# A helical minibinder against holo-[acyl-carrier-protein] synthase

The starting design is a 63-residue minibinder that lays its second helix against a largely helical surface of bacterial holo-[acyl-carrier-protein] synthase. The structures described here, and every rise, fall or lack of change in affinity, are computed estimates rather than measurements.

Target sequence: MKAWTTMIIGIGTDIIEIERIAKSHRQYGNKFLTRIFTQEEIRYAMAKKNPYPSLAVRFAAKEALIKATREGKFHNFDWLEAAIDTQNNGVPHFRFQNALARFLENATVHVSLSHSQHYAAATVVIEKI

Starting binder: VRERIKRRADELLEKYGDLLPNSAYADVVSLAVDDDYPSDDEAERLVNEYLDYAEREARKAAQ

A model of the two together, with the target as the first chain:
Amino acid sequence: MKAWTTMIIGIGTDIIEIERIAKSHRQYGNKFLTRIFTQEEIRYAMAKKNPYPSLAVRFAAKEALIKATREGKFHNFDWLEAAIDTQNNGVPHFRFQNALARFLENATVHVSLSHSQHYAAATVVIEKI
Amino acid sequence: VRERIKRRADELLEKYGDLLPNSAYADVVSLAVDDDYPSDDEAERLVNEYLDYAEREARKAAQ
Repeated sequence: MKAWTTMIIGIGTDIIEIERIAKSHRQYGNKFLTRIFTQEEIRYAMAKKNPYPSLAVRFAAKEALIKATREGKFHNFDWLEAAIDTQNNGVPHFRFQNALARFLENATVHVSLSHSQHYAAATVVIEKI
Repeated sequence: VRERIKRRADELLEKYGDLLPNSAYADVVSLAVDDDYPSDDEAERLVNEYLDYAEREARKAAQ
């Protein structure tokens, strides 16, 4: 194993009630989903019997990512520029696009997702060499 | 104070949600839904800023 020095430059955690995500979807309709989640994220979640735990953890992950930057919000942060991908091995990871991808290009972003019956949580750690 | 800010964020989404760009929309949703966010002062400033933006956009659409 190579011995490389990395620095943790940010950490963020978010916890959200799954029912609040469900309520927002009922209240605001499909626009709530399409303005926050990528089409891939929506397809993944909507394939499940109950989509809201999967949507809630992804919401929490994006909130945790914002917190991990430590400098407040990245200007022009579009939540669609970040997506949680679980295709291979089932381990979640972020994919980034456009300005967010450029902002994070020299960083490694780790994410961990978890939920219970009522709550969803995500933790994000940002490392940089 | 926090519950009032959440109600204002919900009202902003209901009335003007279609006029907000995606980044602003998501921020207002976060203010309505998430308890773990900026201080009450920052949250209120953000709601006011986005409401002002949305009202300007609504006036442009009416012209």

Along that central helix, binder residues Tyr25, Ala26, Val29 and Val33 cover a hydrophobic strip formed by the target's Ile16, Phe32, Ile36, Phe59 and Trp79, while the binder's Ser30 hydrogen-bonds to target Glu63. The first helix leans on target Tyr28, and the loop after it runs past target Arg35. Beyond the central helix, an acidic loop pairs with the target's Arg20 and Lys67 but also comes close to its Asp14 and Glu63.

Each variant is built on the best design so far and compared with it. Mutations are always in the binder.

## The central helix and its approaches

The first variant has glycine in place of Ser30 and aspartate in place of Val33, and its predicted affinity is lower. Ser30 supplied the hydrogen bond to target Glu63, and Val33 lay against target Ile16 and Arg20. No reliable pose emerges, but glycine removes the hydroxyl and tends to loosen a helix, while aspartate brings charge to a partly greasy site. Either could be costly.

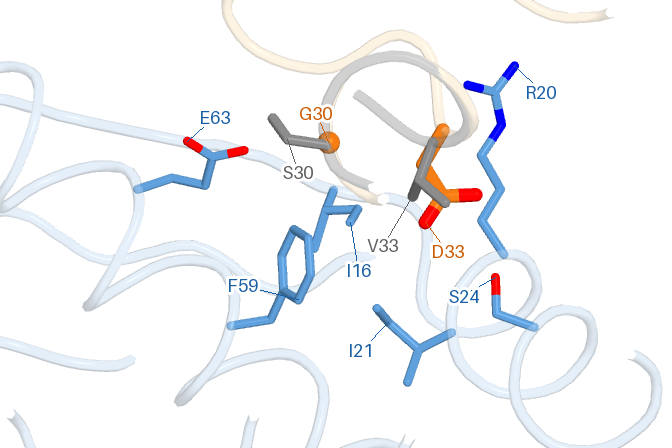
Glycine at 30 and aspartate at 33, laid onto the earlier pose near target Ile16, Arg20 and Glu63, with old side chains gray, new ones orange and target residues blue. Here and below, any dashes link polar atoms that lie close in one sampled model; the text goes by what most predictions agree on, which may be fewer bonds.

With glutamine in place of Leu20 and asparagine in place of Ser23, predicted affinity is also lower. Leu20 bonded to target Arg35 through its backbone, and Ser23 only grazed target Phe77 and Asp78. The variant cannot be placed with confidence, and the old contacts offer little explanation.

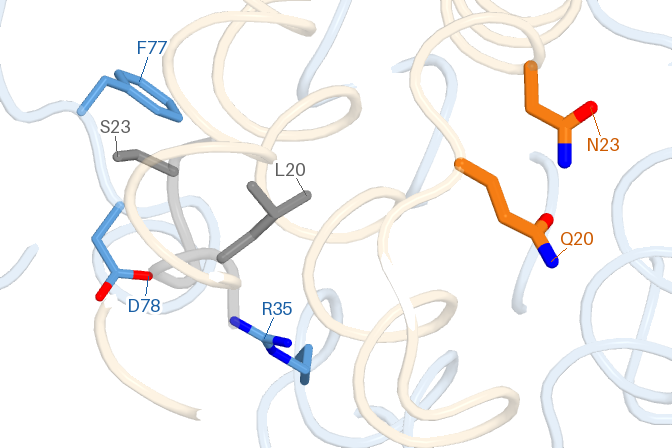
Glutamine at 20 and asparagine at 23, superimposed on the earlier pose beside target Arg35, Phe77 and Asp78.

Tyrosine in place of Glu14, together with aspartate in place of Leu20, gives lower predicted affinity and another uncertain pose. Glu14 hardly reached the target's Gln27 and Tyr28. Both polar replacements of Leu20 accompany a loss, so the leucine may support the binder's loop, though neither is tested alone.

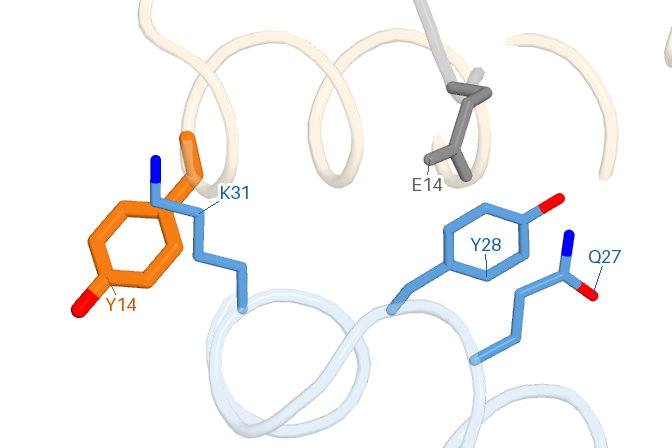
Tyrosine at 14, overlaid on the earlier pose near target Gln27, Tyr28 and Lys31.

Next come arginine in place of Leu13 and arginine in place of Ser30, and predicted affinity is lower. Leu13 rested on target Tyr28, and Ser30 bonded to target Glu63. Arginine could in principle pair with that glutamate, but no convincing complex forms; long, charged side chains may fit poorly at one or both sites. The starting design remains the best so far.

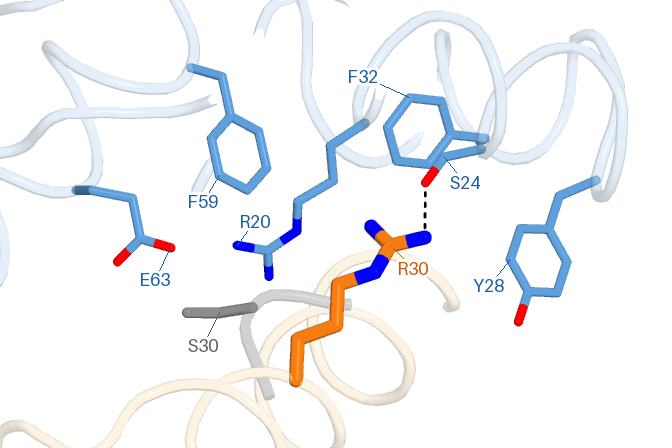
Arginine at 30 among target Phe32, Phe59 and Glu63.

## Around the target's Arg35

Aspartate in place of Asn22 and tryptophan in place of Tyr25 give higher predicted affinity. The hydrogen bond from position 22 to target Arg35 becomes a salt bridge. The larger ring at 25 keeps the tyrosine's contacts with target Phe32 and Arg35 and extends to Tyr28 and Lys31. Together these seem to outweigh the hydrogen bonds lost from the binder's Asp10 and Gly17, and both mutations are carried forward.

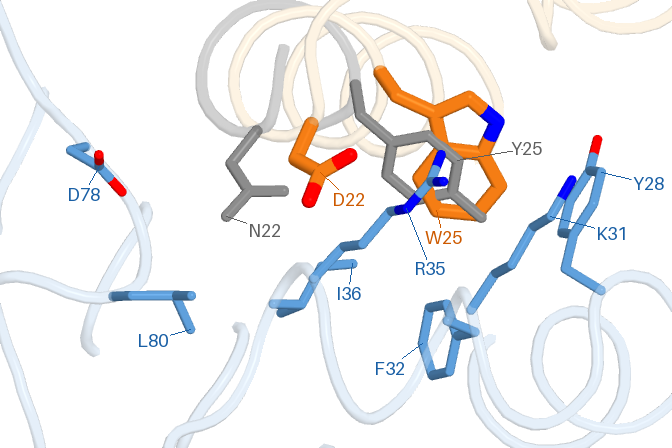
Tryptophan at 25 and aspartate at 22 with target Tyr28, Lys31, Phe32 and Arg35.

Predicted affinity is much lower with glutamine in place of Asp22 and phenylalanine in place of Trp25. There is no dependable pose to inspect, but glutamine cannot form the salt bridge to target Arg35, and phenylalanine offers less surface than tryptophan. Their separate costs are unknown.

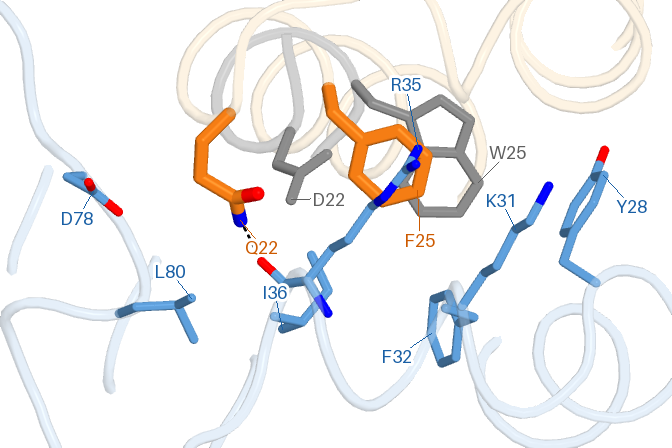
Phenylalanine at 25 and glutamine at 22 near target Tyr28, Phe32 and Arg35.

## The end of the central helix and the acidic loop

For isoleucine in place of Val33 and serine in place of Asp36, predicted affinity is higher. Isoleucine retains the contact with target Ile16 and the backbone bond to Arg20, and also reaches Phe59. Serine gives up a salt bridge to target Lys67 but removes a negative charge beside Asp14, hydrogen-bonding to both residues and to the backbone of Ile15. Fuller packing and less repulsion may each contribute. This becomes the best design so far.

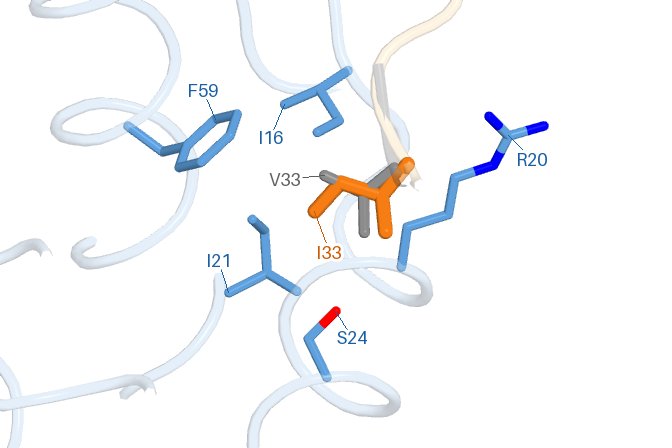
Isoleucine at 33 beside target Ile16, Arg20 and Phe59.

## The flank facing the target's Phe77 and Trp79

Asparagine in place of Ser23, now with alanine in place of Val47, leaves predicted affinity essentially unchanged. In this design Ser23 already bonded to the backbone of target Phe77 and lay against Asp78; asparagine adds a bond to the backbone of Trp79. Neither residue at 47 holds a steady target contact. The extra bond brings no evident net gain, and the variant is set aside.

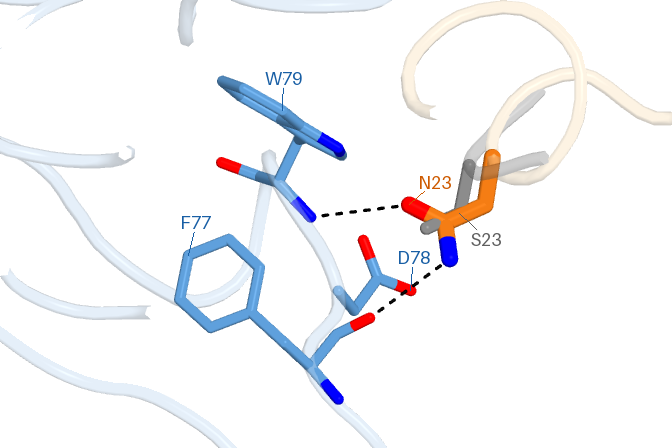
Asparagine at 23 next to target Phe77, Asp78 and Trp79.

A variant with glutamine in place of Ser23 and leucine in place of Ser30 has far lower predicted affinity. Its pose is unresolved. Ser30 sat against target Phe59 and Trp79 while bonding to Glu63, so leucine may crowd the site and certainly cannot make that bond. Glutamine may also be too long for the backbone bond at 23.

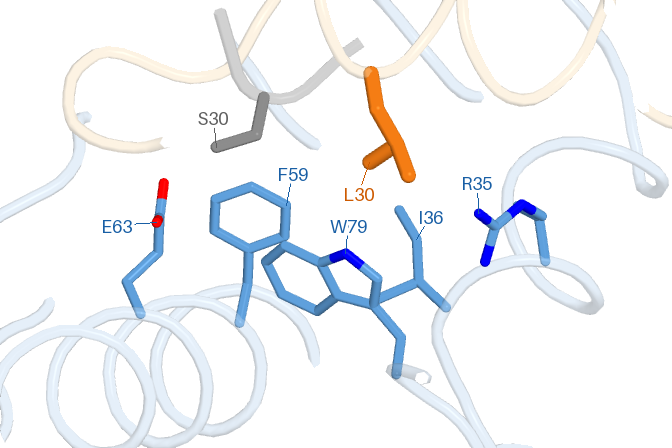
Leucine at 30 among target Phe59, Glu63 and Trp79.

When asparagine in place of Ser23 is combined with histidine in place of Asp27, predicted affinity is higher. Asn23 again bonds to the backbone of target Phe77 and Trp79. Asp27 only hydrogen-bonded to target Trp79; histidine keeps that bond, packs against Phe74, Phe77 and Trp79, and bonds to the backbone of both phenylalanines. A polar ring suits such an aromatic patch. Given the earlier neutral result with Asn23, histidine is the likelier source of the gain, though the two may cooperate. Both are kept.

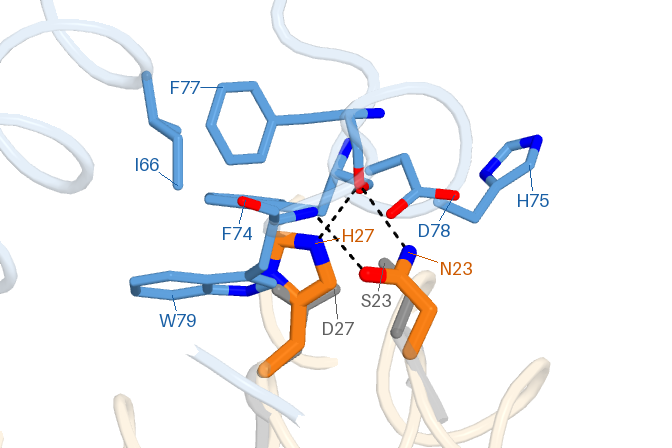
Histidine at 27 and asparagine at 23 with target Phe74, Phe77, Asp78 and Trp79.

## The start of the central helix and the neighbouring helices

Proline in place of Asp22 and alanine in place of Val47 yield higher predicted affinity. Proline stays against target Arg35 without the salt bridge, and alanine loses a contact that Val47 had by now made with target Phe74. Elsewhere, the binder's Val1 meets target Arg20, and its Lys6 and Asp10 bond to target Gln27. Proline often fits well at the start of a helix and may steady this one. The variant is the new best so far.

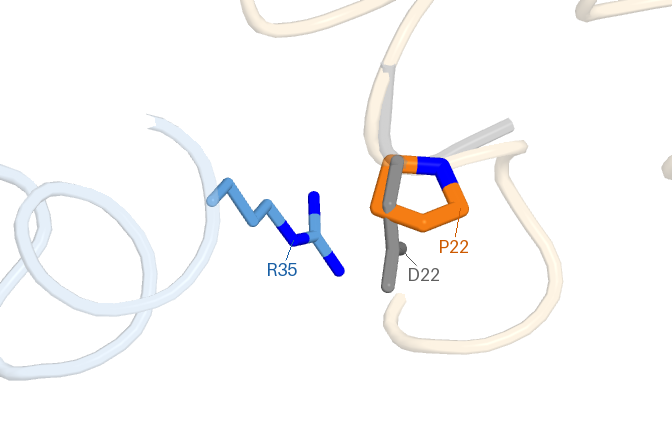
Proline at 22 beside target Arg35.

With aspartate in place of Pro22 and threonine in place of Leu46, predicted affinity is lower. The salt bridge to target Arg35 returns, but the contacts from the binder's N-terminal end to target Arg20 and Gln27 disappear. Position 46 just brushes target Arg70 either way.

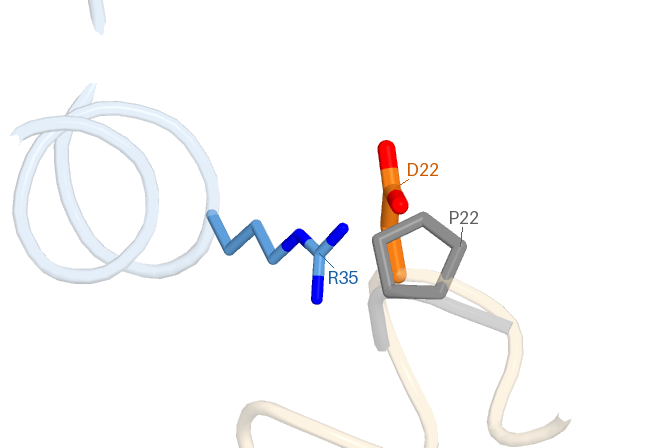
Aspartate replacing proline at 22, next to target Arg35.

Pairing aspartate in place of Pro22 with alanine in place of Val29 makes predicted affinity much lower. The same salt bridge returns and the same N-terminal contacts go. In addition, Val29 packed against target Tyr28 and Phe32, whereas alanine makes no lasting contact. A gap in the hydrophobic strip would explain the steeper fall.

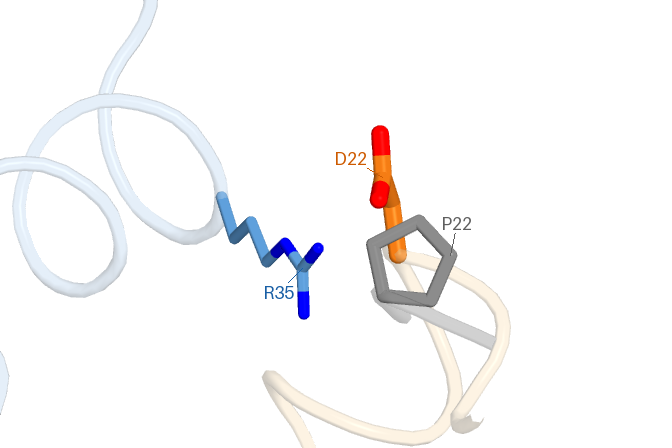
Aspartate at 22 with target Arg35, in the variant carrying Ala29.

Predicted affinity is lower, too, for aspartate in place of Pro22 with asparagine in place of Glu49. Position 49 stays clear of the target. Asp22 pairs with target Arg35 as the binder's Asp18 loses its own bridge to that arginine. Here the N-terminal contacts survive, so their loss cannot fully explain why variants restoring aspartate fare worse; proline's rigidity may matter in itself.

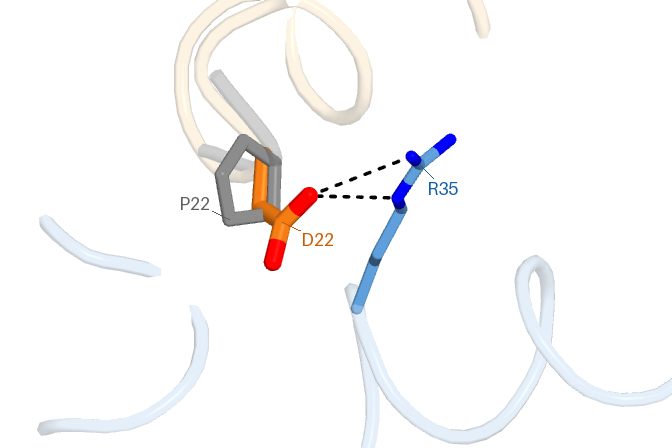
Aspartate at 22 with target Arg35, in the variant carrying Asn49.

Alanine in place of Val29 with threonine in place of Leu46 gives lower predicted affinity. Even with Pro22 present, position 29 loses its hold on target Tyr28 and Phe32, and the N-terminal contacts go. Position 46 remains peripheral, so the missing valine is the more plausible cause, although threonine could affect the fold.

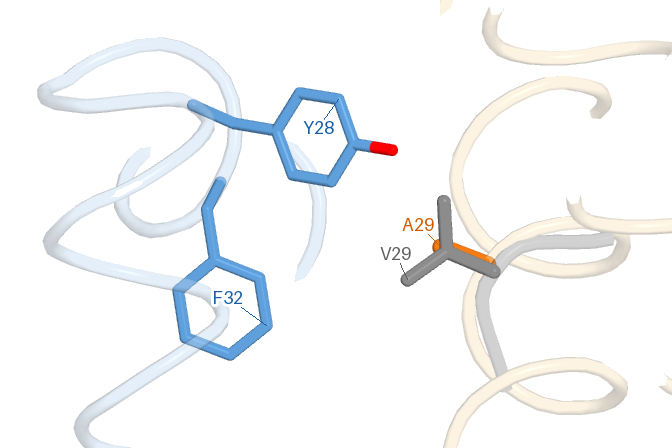
Alanine at 29 opposite target Tyr28 and Phe32.

## Across the binding face

With tyrosine in place of Lys6 and isoleucine in place of Ala26, predicted affinity is far lower. Lys6 bonded to target Gln27, and Ala26 fitted against target Arg35 and Trp79. No trustworthy pose is found. A branched side chain may be too bulky at 26, but the change at 6 could contribute.

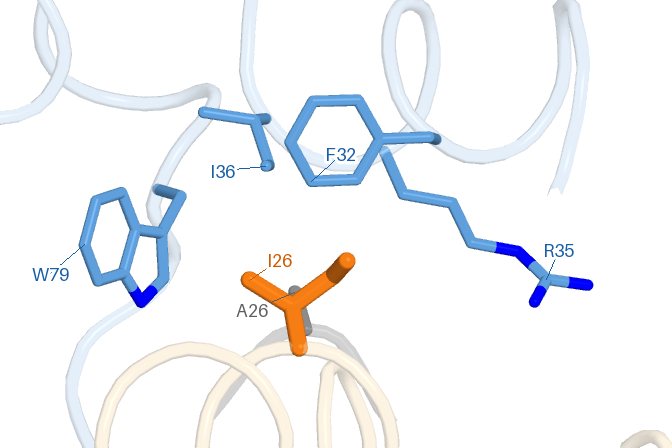
Isoleucine at 26 among target Phe32, Arg35, Ile36 and Trp79.

Alanine in place of Asn23 and lysine in place of Asp34 result in much lower predicted affinity. Lysine turns an awkward proximity to target Asp14 and Glu63 into a salt bridge with Glu63, but loses the aspartate's packing on Ile16 and Phe59. Alanine still touches target Asp78 but cannot make the asparagine's bonds to the target backbone, and the N-terminal contacts vanish. The better charge match apparently cannot offset these losses.

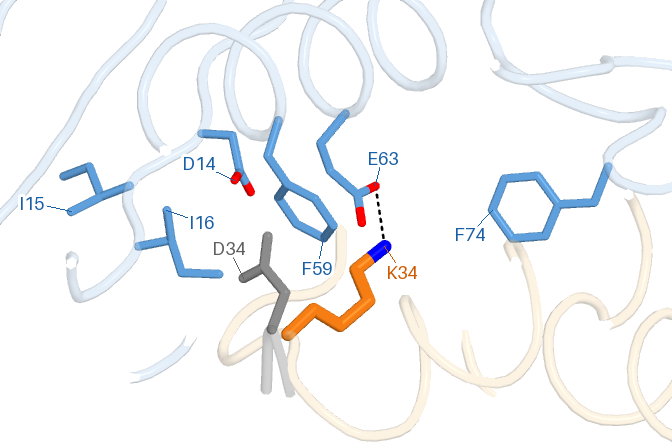
Lysine at 34 near target Asp14, Ile16, Phe59 and Glu63.

## The resulting interface

The best design overall carries Pro22, Asn23, Trp25, His27, Ile33, Ser36 and Ala47. Its predicted affinity is much higher than that of the starting design, and its interface is modelled with confidence.

Final binder: VRERIKRRADELLEKYGDLLPPNAWAHVVSLAIDDSYPSDDEAERLANEYLDYAEREARKAAQ

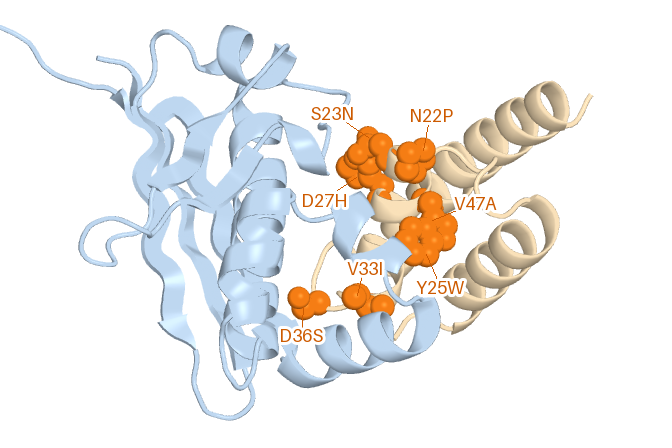
The whole final complex, with the target pale blue, the binder pale orange and side chains that differ from the start as orange spheres.

The predictions favor a binder whose central helix closely fills the target's hydrophobic strip: tryptophan at 25 and valine at 29 against target Tyr28 and Phe32, and isoleucine at 33 against target Ile16 and Phe59. Between them they favor small residues, alanine at 26 and serine at 30, whose hydroxyl reaches target Glu63. On the flank, histidine at 27 and asparagine at 23 suit the aromatic rings and available backbone around target Phe77 and Trp79.

At the edges, the models prefer proline to aspartate at 22, with the binder's Asp18 pairing with target Lys31 and Arg35, and its Asp35 with target Arg20. The first helix contributes polar side chains at 6 and 10 for target Gln27 and leucine at 13 for Tyr28. Neutral serine at 36 avoids repelling target Asp14, although it holds no steady contact in the final model.

Since the mutations come in pairs, the cautions are inferences: avoid bulk at 26 and 30, glycine at 30, smaller side chains at 25 and 29, charge at 13 or 33, and polar replacements for Leu20. Above all, the predictions do not favor gaining a salt bridge at the expense of close packing or a well-set helix.